Interviewer: The target is a DUF1415 domain-containing protein from Agarivorans.

Target sequence: MSNSSPSGDISEAEYQQHTMRWVKDFVVEYNICPFAKRELERGSIRYQVAMSDDIEELLQQLVVECQLLDNQPDVETTLFITPCLSCFDDYLDCLYWAEKIISKQGYDGVYQLASFHPDYCFAGEADTAPSNYTNRSPYPVFHLIREATVSRLTRLHPDPEGIPEHNIALTEELGISSLKQILASCKL

Starting minibinder: MTKVEEIKALLAKDTPFSYRKAGQLLQWAIRRGFIPFDGDTPESKFARDVAKEYKRYRHLPKI

Structure prediction before any mutation:
């Protein structure tokens, strides 16, 4: 009984803080998402923790987050942190239903989900591929994105097709050991 | 609707977001065994083609 599990030792504030450090010290620092720096500087990123291990409860809370974005234009985006979905396959089950409920609630074209998980592995990639780390967050996250904003920014970006190539090259250059250390330091 | 049919429907929408959704659905479908990734069946070839295309569209999701 030495070190913590999510149930006993990590507060909601700590989950938020560790995730904020990951955004700052990895996503922005290495330009993984070229749009993230502006929102970090504006303080428009909402970090919400959902401690439930029940998919139906998580999906209900995700709909509430969509409604919050409807009513709070100063909040650009939500990182919905779900610590209990520690198994990647269970996280992906939840993601499947999350996409369905967002559509059923009438949010097609309005909000979409990006996925992040500590054990993230892109289809067709080896589990050891450094490029998986673009989506390996300290904790499981459903990233709720305003489609209109990202579409506009992507259209204005001088080379949007170069973003994945940059990220693959950067993560390969850093290597697995550095990437693991960056993630570990986000939890200090 | 089969998971292949769902993925094809997303690809037919022909937007960067729908391609990313297709890749995420493929990933789940492979891991849960709904779609084979390896081998020489039409479904496995389709899965590998979608995974290759997904690399080009995964740039949108980050903040």
């Amino acid at each position: 009984m030495s070190n913590s599990s999510p149930s006993g030792d990590i507060s909601e504030a700590e989950y938020q803080q560790h995730t904020m450090r990951w955004v700052k010290d990895f996503v922005v620092e290495y330009n993984i998402c070229p749009f993230a720096k502006r929102e970090l500087e504006r303080g428009s990123i909402r970090y919400q923790v959902a401690m439930s291990d029940d998919i139906e409860e998580l999906l209900q809370q995700l709909v509430v987050e969509c409604q919050l974005l409807d009513n709070q234009p100063d909040v650009e985006t939500t990182l919905f942190i779900t610590p209990c979905l520690s198994c990647f396959d269970d996280y992906l089950d939840c993601l499947y239903w999350a996409e369905k409920i967002i559509s059923k609630q009438g949010y097609d074209g309005v909000y979409q989900l990006a996925s992040f998980h500590p054990d993230y592995c892109f289809a067709g990639e080896a589990d050891t591929a450094p490029s998986n780390y673009t989506n390996r967050s300290p904790y499981p996250v459903f990233h709720l994105i305003r489609e209109a904003t990202v579409s506009r920014l992507t259209r204005l970006h001088p080379d949007p097709e170069g973003i994945p190539e940059h990220n693959i090259a950067l993560t390969e250059e850093l290597g697995i050991s550095s990437l693991k250390q960056i993630l570990a330091s986000c939890k200090l | 609707m089969t998971k292949v049919e769902e993925i094809k429907a997303l690809l037919a929408k022909d937007t960067p977001f729908s391609y990313r959704k297709a890749g995420q659905l493929l990933q789940w479908a492979i891991r849960r065994g709904f779609i084979p990734f390896d081998g020489d069946t039409p479904e496995s070839k389709f899965a590998r083609d979608v995974a290759k295309e997904y690399k080009r569209y995964r740039h949108l999701p980050k903040i």

Designer: All structures and binding effects here are computed estimates, untested by experiment.

Interviewer: What does F37Y do to binding?

Designer: Nothing notable; predicted binding holds steady. In a binder loop, Phe37 rests against the target's Gly124. Tyrosine does the same, and its hydroxyl finds no partner. The starting design remains the incumbent.

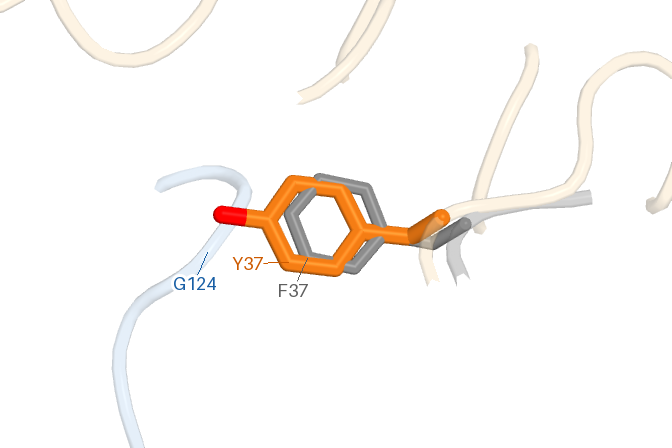
F37Y beside the target's Gly124, with the old side chain gray, the new one orange and the target blue. These views use one predicted model apiece and draw its polar contacts as dashes; only those that persist from model to model count as bonds in the text.

Interviewer: Does R31A improve affinity?

Designer: No, modelled affinity is steady, so Arg31 stays. From the binder's second helix it lies against the target's Phe88 and forms a salt bridge with Asp89. Alanine gives up both, only grazing Asp89 and Leu92. Minor contacts come and go elsewhere, but this exchange suggests the bridge is dispensable.

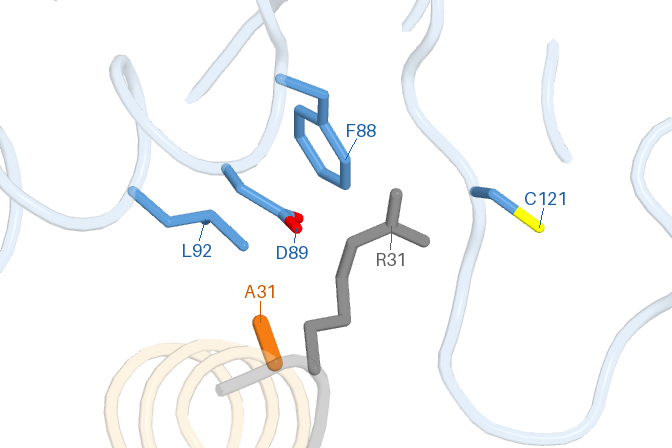
R31A with the target's Phe88, Asp89 and Leu92.

Interviewer: Can I order F17Y without worrying about losing binding?

Designer: Yes, binding is predicted to improve. Phe17, on the binder's second helix, touches the target's Gln112, Glu147, Val150 and Ser151. Tyrosine keeps Gln112 and trades the rest for hydrogen bonds to Glu99 and the Leu113 backbone. The binder's Arg20 also gains a bond to that backbone. The hydroxyl probably suits the polar groups here, which phenylalanine cannot satisfy. This design becomes the incumbent.

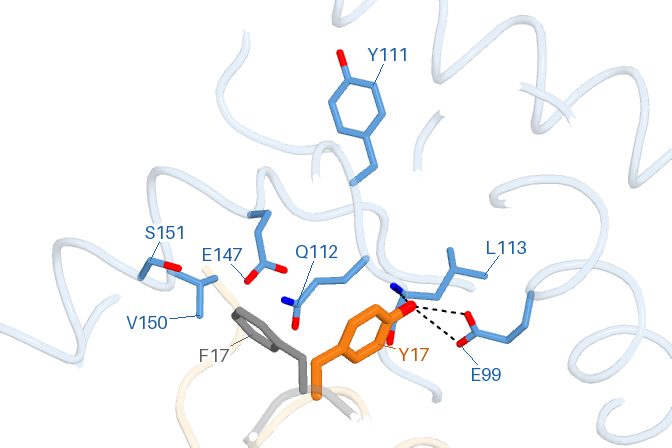
F17Y with the target's Glu99, Gln112, Leu113, Glu147, Val150 and Ser151.

Interviewer: Does K3I make it a weaker binder?

Designer: Yes, a weaker one in the predictions. Lys3, on the binder's first helix, leans against the target's Tyr96, while isoleucine makes no lasting contact. The shorter, branched side chain probably cannot reach the ring. The binder's Lys62 gains a hydrogen bond to the target's Asn135, apparently without making up the loss. Lys3 stays.

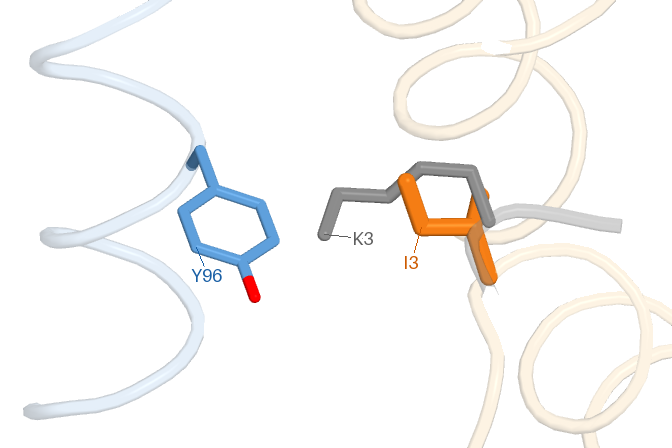
K3I with the target's Tyr96.

Interviewer: How does R20M affect binding?

Designer: Computed binding hardly changes. Arg20, on the binder's second helix, hydrogen-bonds to the target's Gln112 and Leu113 backbone; methionine merely brushes them. The binder's Tyr17 loses its hydrogen bonds too, but picks up the target's Val150, while the binder's Lys21 forms a salt bridge with Glu99. Those gains may compensate, so Tyr17's bonds do not look indispensable. The incumbent stands.

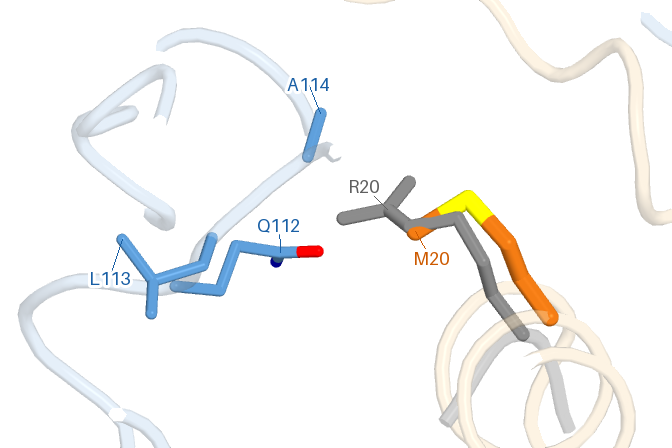
R20M with the target's Gln112, Leu113 and Ala114.

Interviewer: Can you tell me whether Q24D improves affinity?

Designer: Yes, predicted affinity improves. Gln24, midway along the binder's second helix, touches the target's Leu95 and hydrogen-bonds to Ser115. Aspartate keeps both and adds a hydrogen bond to Tyr120, although the binder's Gln27 slips off the target's Leu92. A short carboxylate seems well placed to accept bonds from the serine and tyrosine hydroxyls together. The incumbent now carries F17Y/Q24D.

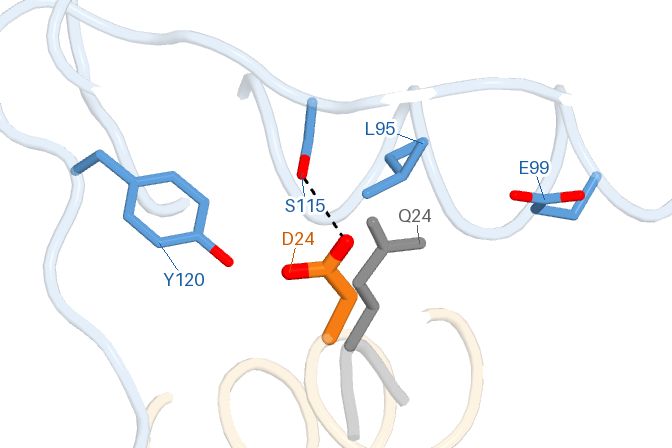
Q24D with the target's Leu95, Ser115 and Tyr120.

Interviewer: Can I order D38E without losing binding?

Designer: Yes, binding should hold steady by prediction. Neither acid at this binder loop position engages the target consistently, so the extra length offers nothing evident. The binder's His59 loses some packing with the target's Thr134, at no apparent cost. Asp38 stays.

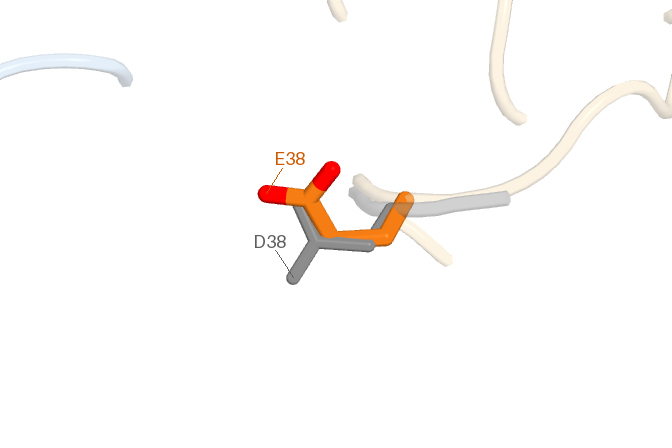
D38E, with no target residue close enough to draw.

Interviewer: Would W28R make it a weaker binder?

Designer: Not weaker, just equivalent in the model. Trp28, on the binder's second helix, covers the target's Leu92, Asp93 and Tyr96 and hydrogen-bonds to Asp93. Arginine covers the same residues and makes that bond a salt bridge. Both offer a large surface with a hydrogen-bond donor, which may explain the tie. Trp28 stays.

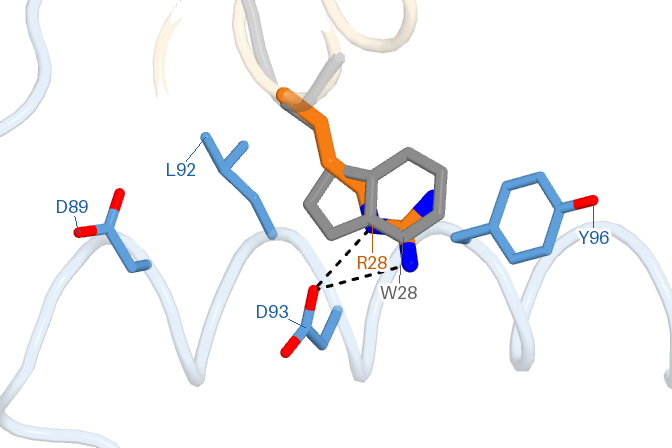
W28R with the target's Leu92, Asp93 and Tyr96.

Interviewer: What happens to binding with H59D?

Designer: Nothing notable is predicted. His59, on the binder's third helix, nestles among the target's Phe122, Ser131, Thr134, Pro164, Asn167 and Ile168, hydrogen-bonding to Thr134 and, through its backbone, Asn167. Aspartate retains only Pro164 and Asn167, with a bond to the latter. The binder's Arg58 gains a bond to the target's Ser131 backbone, but other neighbors lose packing, so the contacts don't explain the tie. His59 stays.

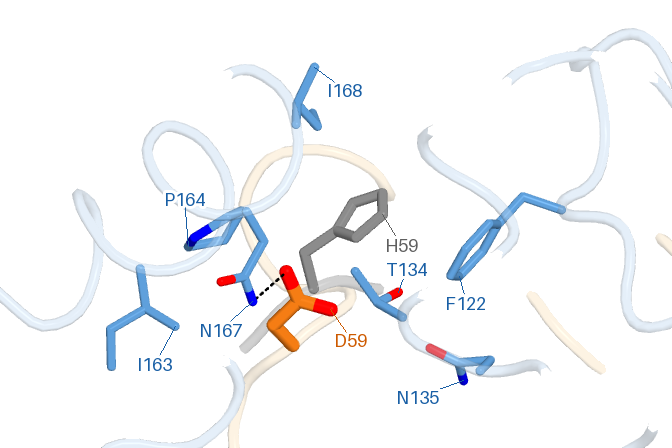
H59D with the target's Phe122, Thr134, Pro164, Asn167 and Ile168.

Interviewer: Is affinity any better with L60I?

Designer: No, computed affinity is steady. Leu60, in the binder's tail, sits against the target's Pro164. Isoleucine, branching nearer the backbone, only skims it, and the binder's His59 loses its backbone bond to the target's Asn167. The exact fit seems to matter little. The incumbent stands.

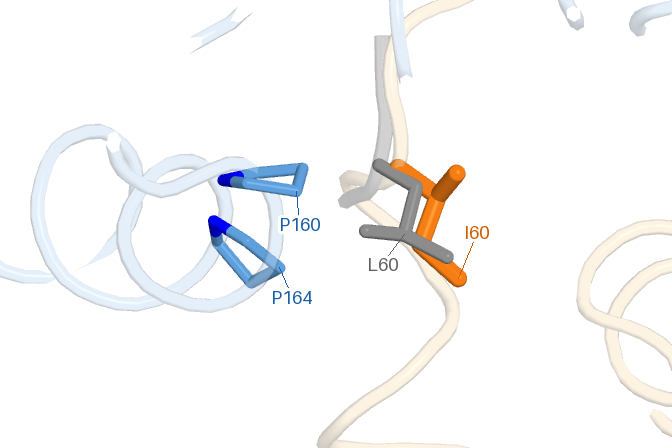
L60I with the target's Pro160 and Pro164.

Interviewer: Could I order K62Q and keep binding?

Designer: Yes, it is expected to hold steady. In the binder's tail, lysine and glutamine both lie against the target's Ala114 and Phe116, so the charge appears unnecessary. Gln62 adds a hydrogen bond from its backbone to His143, while the binder's Arg20 loses its bond to the target's Leu113. Lys62 stays.

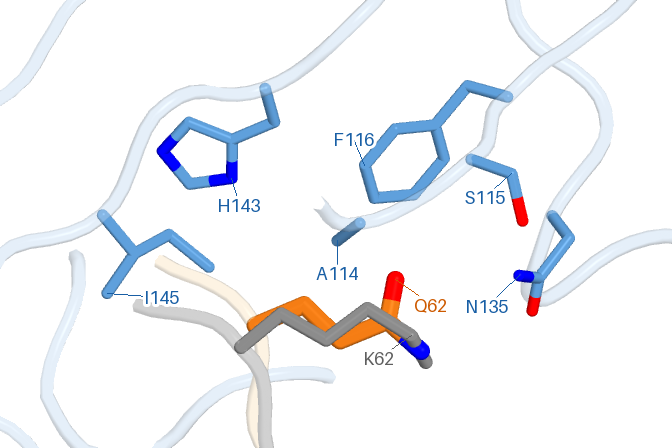
K62Q with the target's Ala114, Phe116 and His143.

Interviewer: Does I30L weaken the binder?

Designer: Not weaker; the two are predicted to be equivalent. At this position on the binder's second helix, both hydrophobic side chains only graze the target's Ala123, so moving the branch probably changes little. Ile30 stays.

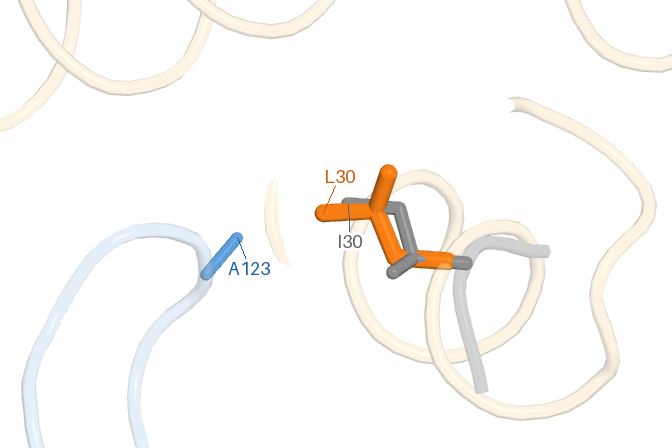
I30L with the target's Ala123.

Interviewer: What does R56K do to binding?

Designer: Modelled binding holds steady. Arg56, on the binder's third helix, forms salt bridges with the target's Glu161 and Glu165. Lysine keeps the charge but loses the bridges, just brushing Pro164. Perhaps water competes well for these charged groups, making the pairing worth little. Arg56 stays.

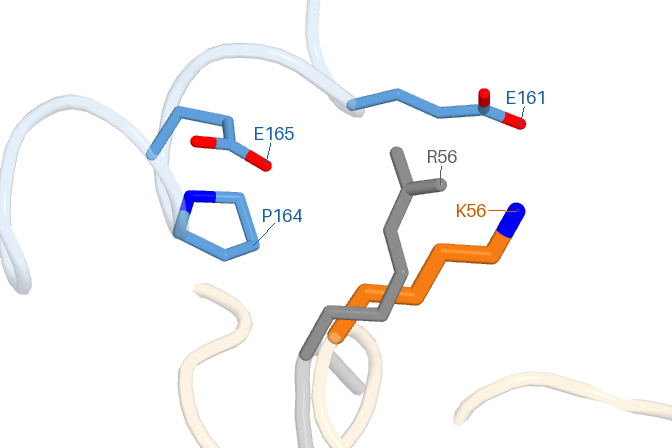
R56K with the target's Glu161, Pro164 and Glu165.

Interviewer: Does K52A improve affinity?

Designer: No, predicted affinity is unchanged. Neither lysine nor alanine here, on the binder's third helix, holds any contact with the target, and both suit a helix. The binder's Ile63 newly touches the target's Cys33, without evident benefit. The incumbent stands.

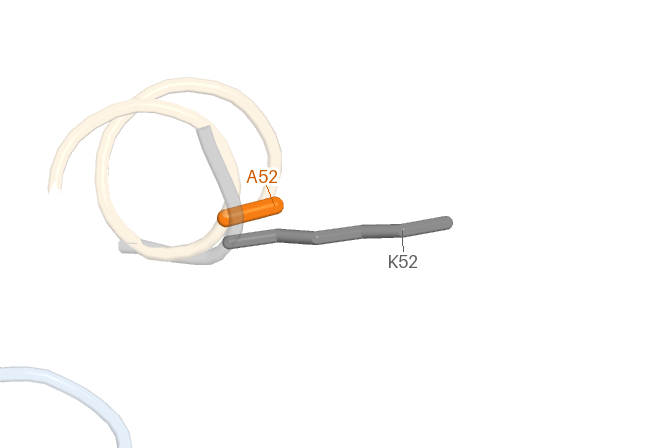
K52A, with no target residue near enough to show.

Interviewer: Can I order Y54Q without risking binding?

Designer: Yes, the predictions say binding should hold. In the incumbent, Tyr54 on the binder's third helix makes only glancing contact with the target's Tyr120 and Phe122. Glutamine loses even that, suggesting the ring adds little. Tyr54 stays.

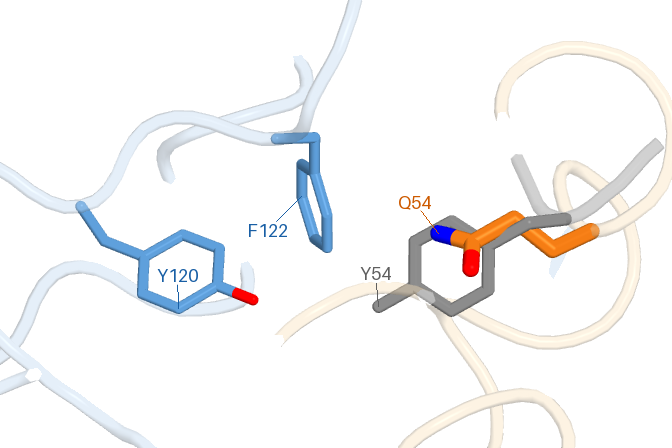
Y54Q with the target's Tyr120 and Phe122.

Interviewer: Which design is best overall?

Designer: The incumbent with F17Y/Q24D, which is predicted to bind far better than the starting design and has a confidently modelled interface.

Final sequence: MTKVEEIKALLAKDTPYSYRKAGDLLQWAIRRGFIPFDGDTPESKFARDVAKEYKRYRHLPKI

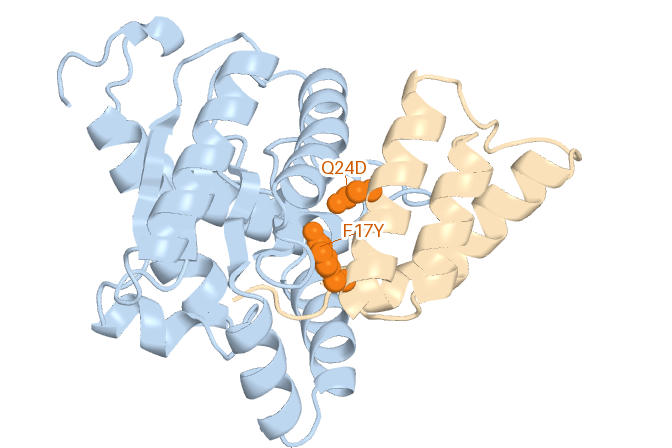
The final complex, with the target pale blue, the binder pale orange and the F17Y/Q24D side chains as orange spheres.

Interviewer: What does this target want from a binder?

Designer: The predictions favor well-placed polar groups on the binder's second helix: tyrosine at 17, facing the target's Glu99 and Leu113 backbone, and aspartate at 24, between its Ser115 and Tyr120. Binder position 28 can be tryptophan or arginine, each covering the target's Leu92 and Tyr96 while bonding to Asp93. Position 3 favors lysine, which reaches Tyr96; avoid isoleucine there.

The binder's third helix and tail spread over the target's Phe116, Phe122 and Pro164, but tolerate each substitution tried. The salt bridges from binder positions 31 and 56 each appear expendable, and substitutions at positions with little target contact, such as 30, 38, 52 and 54, bring no predicted gain.